Side-chain swaps in a minibinder against a Polyangiaceae STAS domain protein

The target was a STAS domain-containing protein from Polyangiaceae, and the sequence used may represent only one domain of it. The site lay near its C-terminal end and comprised a short, largely hydrophobic helix, a strand and neighboring loops bearing several charged residues.

Target sequence: MDALEMQSRIAALEARLAEERQAREALAEELDLLRAVIDEMPVGVMVEDGSGRTRMYNAQMRAIAGEPGARPIFVSDGVSPAPPERDPTRRALAGEVVDNLESLLGATAEGGEGTWISQSSRPLRGADGAVRAAVTVTRDVSEHKDILRELDEAIVASDDEKRALIDRLEAGIDALSTPIIEVWDDVLALPVIGAVDDRRGAEITSRLLDAVVSRGSRHVIIDWTGVDTMDTNSARHLLDLVRAVELVGAECILTGIRPAVAVSLLHLDVRFEHLRLLRSVKYGLRHCFARLGRRAG

Starting minibinder, 83 residues: MLTREELLEIAKRLGEIVEEVDGVDEEKILKYLIKKIQEAIEELLKDKPNISPKERFRRAVDFGKLMWASLDLTLEEIKKEFS

A model of the two together, with the target as the first chain:
């Protein structure tokens, strides 16, 4: 081998080394990007292999749960310790798909409140189909739980308010006026008692529309529990009232329609597909609170 | 009179909204509603015999929805009838 041939071989080896160095650097950059993407995900991500070794535990998972094993886990009742066979990661390592398993993470040794979480786990399989690891995604659902609890408490309080409202209306009927009551922020209730002739229908419509517009109400519950029968005139006023309320931008909810009233409406050839009908004021309030609660976020 | 085919379609549509209430399952509630729909349409046709089949079907579905909304007021009747 002469000196020129040796220089050519050295140059070829140097070129291969530079190519391998560039490929290794490109791979390292790609891995760094993937790690950064996982750390920026708005959910906790954990990967555990079959030996129990944690292979990944992103920043959001640490924010929710702290270090692995730092917090005790309770089942969906929030009190009973979770048995090891319930663990979604173990179940996924055995090949099971787990979706939306709710648990309570207990307080840390430093104190504080528990954290409600929802976890989903999947087996990660190699080319041969064998389970090699499990990925578990964790979401903090404590805010969602708080919202649901606040809605339930408001609904219970509304039952007592409904009873008090009915009592006030019965006592106030001496004035022959149908009161319009704001039962909650953005929610008006109108209990109708007795027959509705043209004059009374026009008065009710005018007063209700004025209240909806002046208070900016988003929901109106019209309760018909106090109406035993309905003639053509009363049915027309009902439909006109619903249309008027919806024209000013409020949702109209009808409750307390008795079977005899339903028979009367059947005979009047009235289209009901646009009417929101619920069984009672209680269900009307639950509907309203659910829609208002979704706006509170 | 509502035909068998009309009643089956009405039951299908109401089945999409009816649920178990206070221990009375969906099937019992649907049977009650269908019975009431037939009774109401029969009375309607005595008063208005020229209603088209399409019109009576639409009114039957609407009445069923109204009776479902009235269920809390009729629940004891349903329990007695199917006990």
């Amino acid at each position: 081998m002469d000196a020129l041939e040796m220089q050519s071989r050295i140059a070829a080896l140097e070129a291969r080394l530079a190519e391998e160095r560039q490929a290794r650097e490109a791979l390292a950059e790609e891995l760094d990007l993937l790690r950064a993407v996982i750390d920026e995900m708005p959910v906790g991500v954990m990967v555990e292999d079959g030996s129990g070794r944690t292979r990944m535990y992103n920043a959001q998972m640490r924010a929710i749960a702290g270090e692995p094993g730092a917090r005790p886990i309770f089942v969906s009742d929030g009190v009973s310790p979770a048995p090891p066979e319930r663990d979604p990661t173990r179940r996924a390592l055995a090949g099971e798909v787990v979706d939306n398993l709710e648990s309570l993470l207990g307080a840390t040794a430093e104190g504080g409140e528990g954290t409600w979480i929802s976890q989903s786990s999947r087996p990660l399989r190699g080319a041969d189909g064998a389970v090699r690891a499990a990925v578990t995604v964790t979401r903090d659902v404590s805010e969602h739980k708080d919202i649901l609890r606040e809605l339930d408490e408001a609904i219970v309080a509304s039952d007592d308010e409904k009873r008090a409202l009915i009592d006030r209306l019965e006592a106030g009927i001496d004035a022959l006026s149908t009161p319009i009551i704001e039962v909650w922020d953005d929610v008006l209730a109108l209990p109708v008692i007795g027959a509705v002739d043209d004059r009374r229908g026009a008065e009710i419509t005018s007063r209700l529309l004025d209240a909806v517009v002046s208070r900016g109400s988003r929901h109106v519950i019209i309760d018909w529990t106090g109406v035993d029968t309905m003639d053509t005139n009363s049915a027309r006023h009902l439909l006109d009232l619903v249309r008027a309320v919806e024209l000013v931008g409020a949702e109209c909810i009808l409750t307390g329609i008795r079977p005899a009233v339903a028979v009367s409406l059947l005979h009047l050839d009235v289209r009901f597909e646009h009417l929101r009908l619920l069984r009672s004021v209680k269900y009307g309030l639950r509907h309203c609170f659910a829609r208002l609660g979704r706006r509170a976020g | 009179m509502l035909t068998r085919e009309e009643l089956l379609e009405i039951a299908k549509r109401l089945g999409e909204i009816v649920e178990e209430v206070d221990g009375v399952d969906e099937e019992k509630i649907l049977k009650y509603l269908i019975k009431k729909i037939q009774e109401a349409i029969e009375e309607l046709l005595k008063d208005k015999p020229n209603i088209s089949p399409k019109e009576r079907f639409r009114r039957a579905v609407d009445f069923g929805k109204l009776m479902w909304a009235s269920l809390d007021l009729t629940l004891e009747e349903i329990k007695k009838e199917f006990s």

All structures, and every gain, loss or lack of change described here, were computed rather than measured. The binder met the site mainly through its third helix. Each step applied one or more swaps to the reference, meaning the best design up to that point, initially the starting sequence.

Step 1. Arg59Thr replaced a third-helix arginine that hydrogen-bonded to the backbone of target Leu266, formed a salt bridge with target Asp269 and rested against both. In this model, the swap appeared to leave the binder far worse at binding, and it was discarded. No reliable pose emerged. Threonine was probably too short to reach the arginine's partners, and it lacked the positive charge.

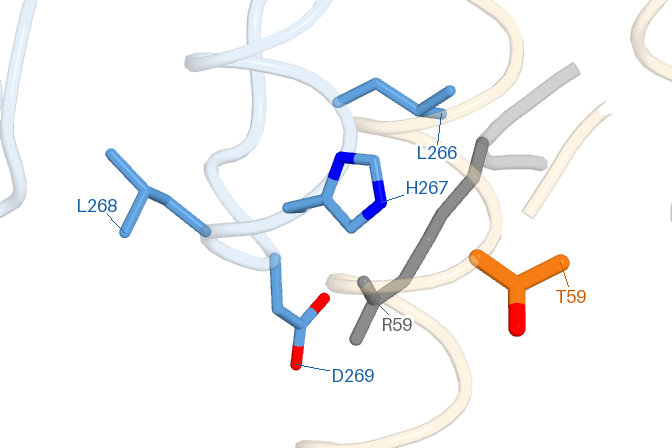
Arg59Thr near target Leu266 and Asp269, with the variant laid onto the reference pose; close-ups show the old side chain in gray, the new one in orange and target residues in blue. Here and below, any dashes link polar atoms that lie close in one sampled model; the text follows the consensus of the predictions, so the two can differ.

Step 2. Arg59Lys altered the same link to target Leu266 and Asp269. It made essentially no difference to predicted complex formation, and arginine stayed. Lysine lay against Leu266 and hydrogen-bonded to the backbones of target Leu266 and Leu268, while the salt bridges from binder positions 58 and 59 to Asp269 disappeared. A long, positively charged donor to the backbone apparently sufficed, with the extra bond perhaps offsetting those losses.

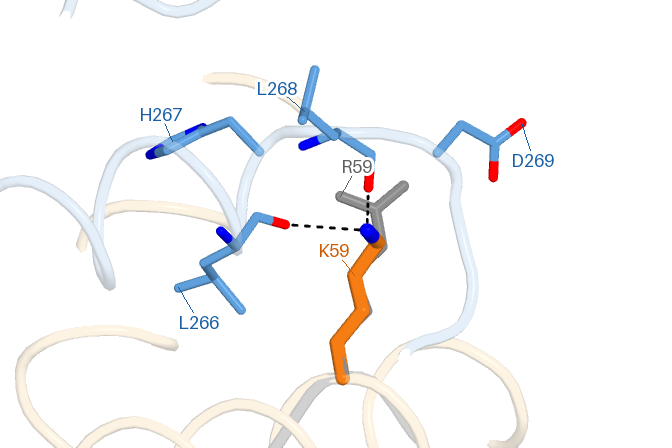
Arg59Lys near target Leu266, Leu268 and Asp269, with the old binder laid onto the new pose.

Step 3. Asp62Ile removed a third-helix aspartate that touched target Phe272 and sat near the like-charged target Glu273. The prediction amounted to a loss for binding, so aspartate was retained. The variant could not be placed on the target with confidence. Any relief of charge repulsion was presumably outweighed by the cost of a branched, nonpolar side chain beside this polar loop.

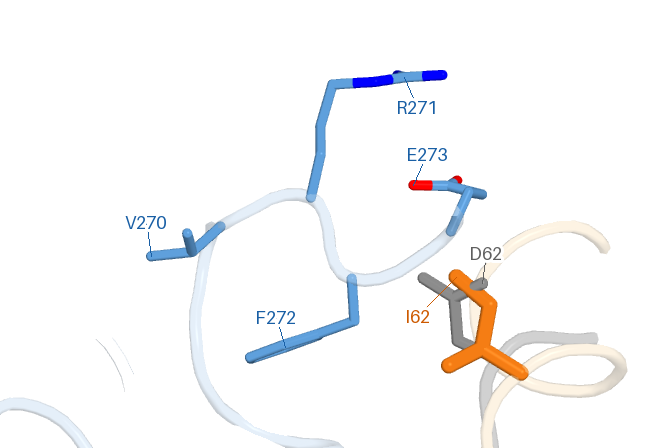
Asp62Ile with target Arg271, Phe272 and Glu273.

Step 4. Leu73Pro exchanged a third-helix leucine lying against target Arg258 and Pro259. It rendered the binder neither more nor less potent in predicted binding and was not adopted. Proline made no lasting target contact, and binder Thr74 lost its contact with Pro259, suggesting that the original packing here had contributed little.

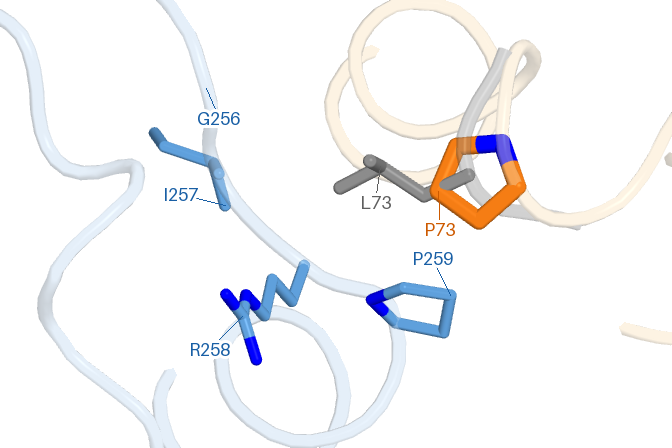
Leu73Pro with target Gly256 through Pro259.

Step 5. Met67Tyr changed another third-helix residue that rested on target Pro259. The binder's modelled hold on the target was about the same, and methionine remained. Tyrosine kept the Pro259 contact, while binder Arg59 and Asp62 gained hydrogen bonds to the backbones of target His267 and Phe272, respectively. Either side chain seemed adequate to cover the proline, and the added bonds brought no evident benefit.

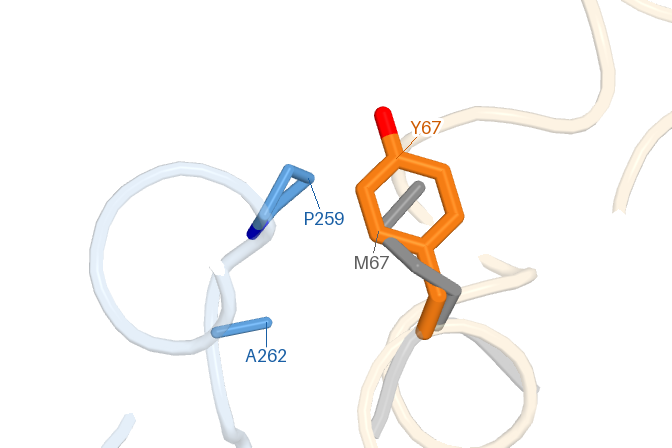
Met67Tyr near target Pro259 and Ala262, with the old binder laid onto the new pose.

Step 6. Asp47Glu + Lys65Arg replaced a second-helix aspartate that only grazed target His267 and a third-helix lysine with no consistent target contact. In this model, the pair appeared to leave the binder better at binding, and the variant became the reference. Glu47 hydrogen-bonded to His267. Arg65 bonded to the backbones of target Phe272 and Leu275 and lay against target Glu273 and Leu277, while binder Asp62 gained a bond to the Phe272 backbone. Both swaps preserved charge, so longer reach and arginine's additional donors were plausible causes, although neither swap could be credited alone.

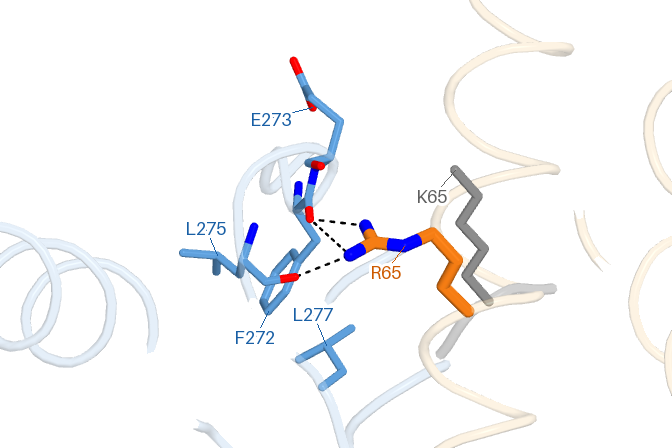
Lys65Arg with target Phe272, Glu273, Leu275 and Leu277.

Step 7. Arg65Trp replaced the arginine that bridged the backbones of target Phe272 and Leu275. The predicted consequence for complex formation was a loss, and Arg65 was kept. Tryptophan found no stable target contact, and binder Asp62 lost its backbone bond, although binder Leu73 now touched target Gly256. The rigid indole, with its single donor, probably could not reproduce arginine's bonds to the loop.

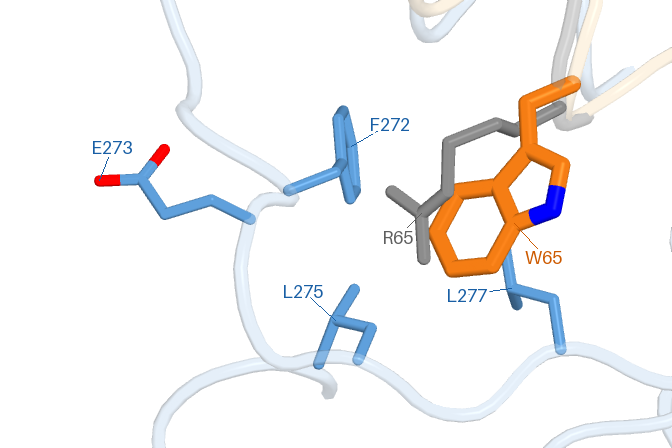
Arg65Trp with target Phe272, Glu273, Leu275 and Leu277.

Step 8. Arg59Phe put an aromatic ring in place of the arginine bonded to target Leu266 and Asp269. As computed, this was a large loss for binding, and the reference stood. The pose was too uncertain to assign contacts. Phenylalanine's side chain offered neither a hydrogen bond donor nor a charge, and bulk alone was apparently no substitute.

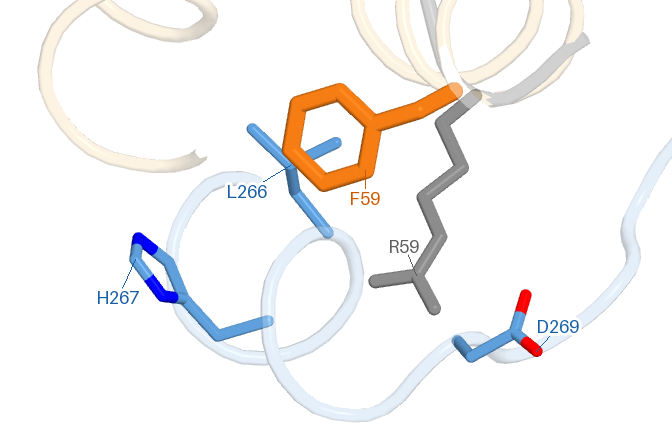
Arg59Phe near target Leu266, His267 and Asp269, with the variant laid onto the reference pose.

Step 9. Arg59Asn substituted a neutral amide for the same partner of target Leu266 and Asp269. It rendered the binder less potent in predicted binding and was dropped. Asparagine still touched Leu266 but made no backbone hydrogen bond, and both salt bridges to Asp269 were lost. Because lysine had given up those bridges without penalty, backbone bonding, positive charge or both seemed to matter more.

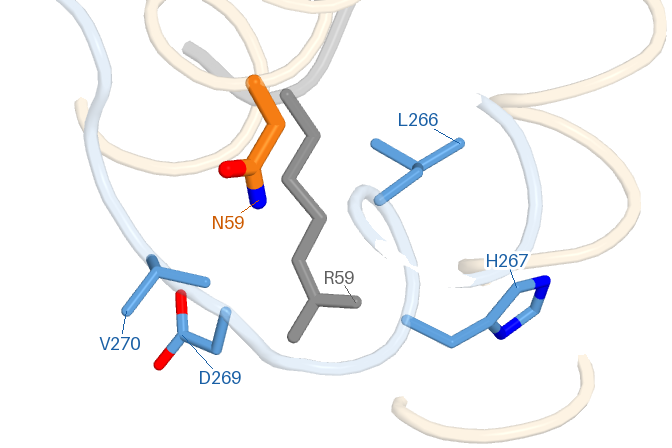
Arg59Asn with target Leu266, His267, Asp269 and Val270.

Step 10. Phe63Leu reduced the size of a third-helix residue seated on Ala262, Val263 and Leu266 of the target helix. The modelled hold on the target loosened greatly, and phenylalanine stayed. Leucine touched the same residues, and binder Ile41 gained contact with Leu266, but binder Arg59 lost its salt bridge to target Asp269 and binder Leu66 parted from target Ile257. The broad ring may have both filled this hydrophobic patch and kept neighboring contacts aligned.

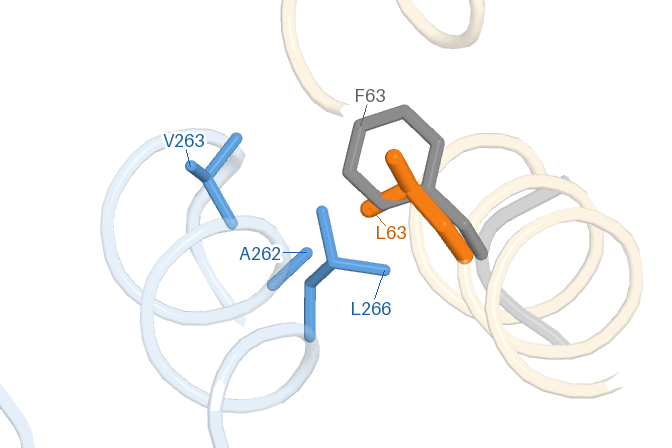
Phe63Leu with target Ala262, Val263 and Leu266.

Step 11. Leu8Glu introduced a negative charge at a first-helix position without persistent target contact. In this model, the swap appeared to leave the binder better at binding, and it was carried into the reference. Glutamate did not engage the target either, so contacts did not explain the result. An effect on the binder's own fold or net charge was possible.

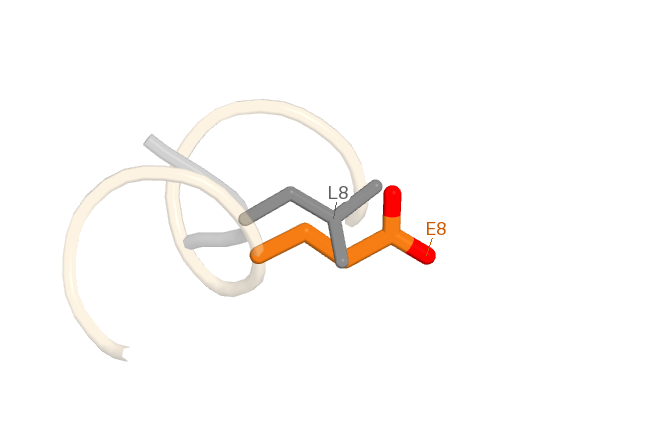
Leu8Glu, with no target residue near enough to be drawn.

Step 12. Leu73Tyr replaced a leucine that, in the current reference, touched only target Arg258. The computed consequence for complex formation was a gain, and this variant became the reference. Tyrosine lay across target Gly256, Arg258 and Pro259 and hydrogen-bonded to the Gly256 backbone, although binder Trp68 lost contact with target Arg279. A flat ring tipped with a hydroxyl probably suited this stretch by combining wider packing with a polar anchor.

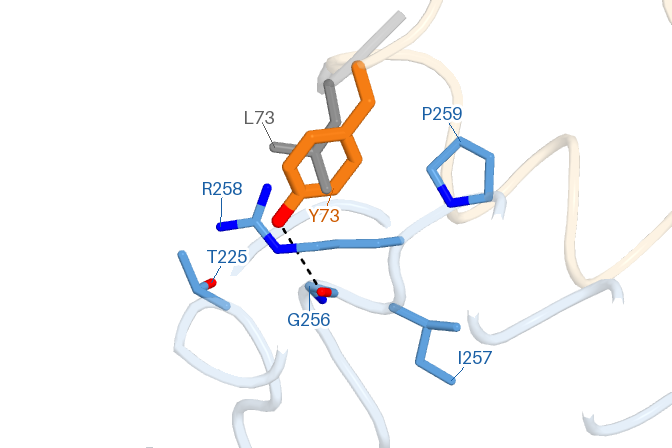
Leu73Tyr with target Thr225 and Gly256 through Pro259.

Step 13. Tyr73His placed a smaller ring where tyrosine had spanned target Gly256, Arg258 and Pro259. The prediction read as a loss for binding, and tyrosine was retained. Histidine hydrogen-bonded to Arg258 and touched both it and Pro259, but no longer reached Gly256. The new bond apparently did not compensate for the shorter reach.

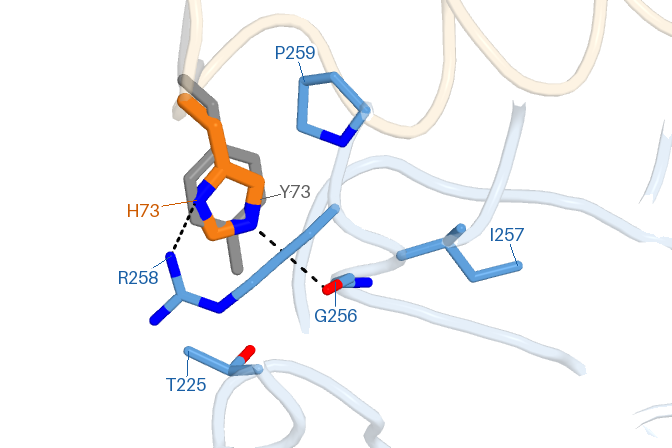
Tyr73His with target Thr225 and Gly256 through Pro259.

Step 14. Tyr73Ile exchanged the same tyrosine, bonded to target Gly256, for a branched aliphatic residue. It rendered the binder less potent in predicted binding, leaving the reference unchanged. Isoleucine still met target Arg258 and Pro259 but lost Gly256. Leucine, proline, histidine and isoleucine all lacked the bond to Gly256, which supported it as a source of tyrosine's advantage.

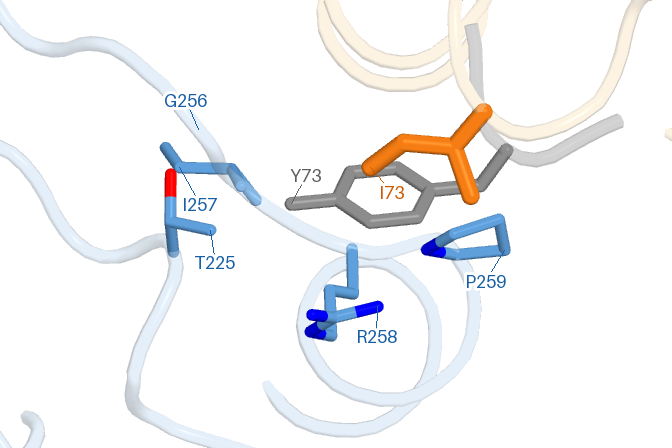
Tyr73Ile with target Thr225 and Gly256 through Pro259.

The best design overall came from step 12 and carried Leu8Glu + Asp47Glu + Lys65Arg + Leu73Tyr. It was predicted to bind far better than the starting design, and its interface was modelled with confidence.

Final sequence: MLTREELEEIAKRLGEIVEEVDGVDEEKILKYLIKKIQEAIEELLKEKPNISPKERFRRAVDFGRLMWASLDYTLEEIKKEFS

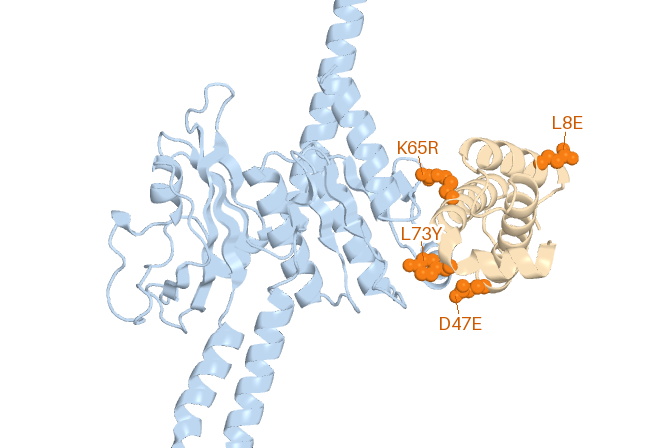
The whole final complex, with the target in pale blue, the binder in pale orange and side chains that differ from the start as orange spheres.

For this target, the predictions favored a binder helix with a hydrophobic center flanked by long side chains that bonded to exposed target backbone. At the center, binder Phe63 covered the target helix beside Leu66, which was never varied, and position 67 accepted methionine or tyrosine. Around it, the preferred residues were arginine or lysine at 59 for the backbone of target Leu266, arginine at 65 for target Phe272 and Leu275, and tyrosine at 73 for target Gly256. Binder Glu47 was favored only as part of a pair with Arg65, and Glu8 for no visible interface reason. The predictions argued against short or uncharged residues at 59, isoleucine at 62, leucine at 63, tryptophan at 65, and side chains at 73 unable to bond to Gly256.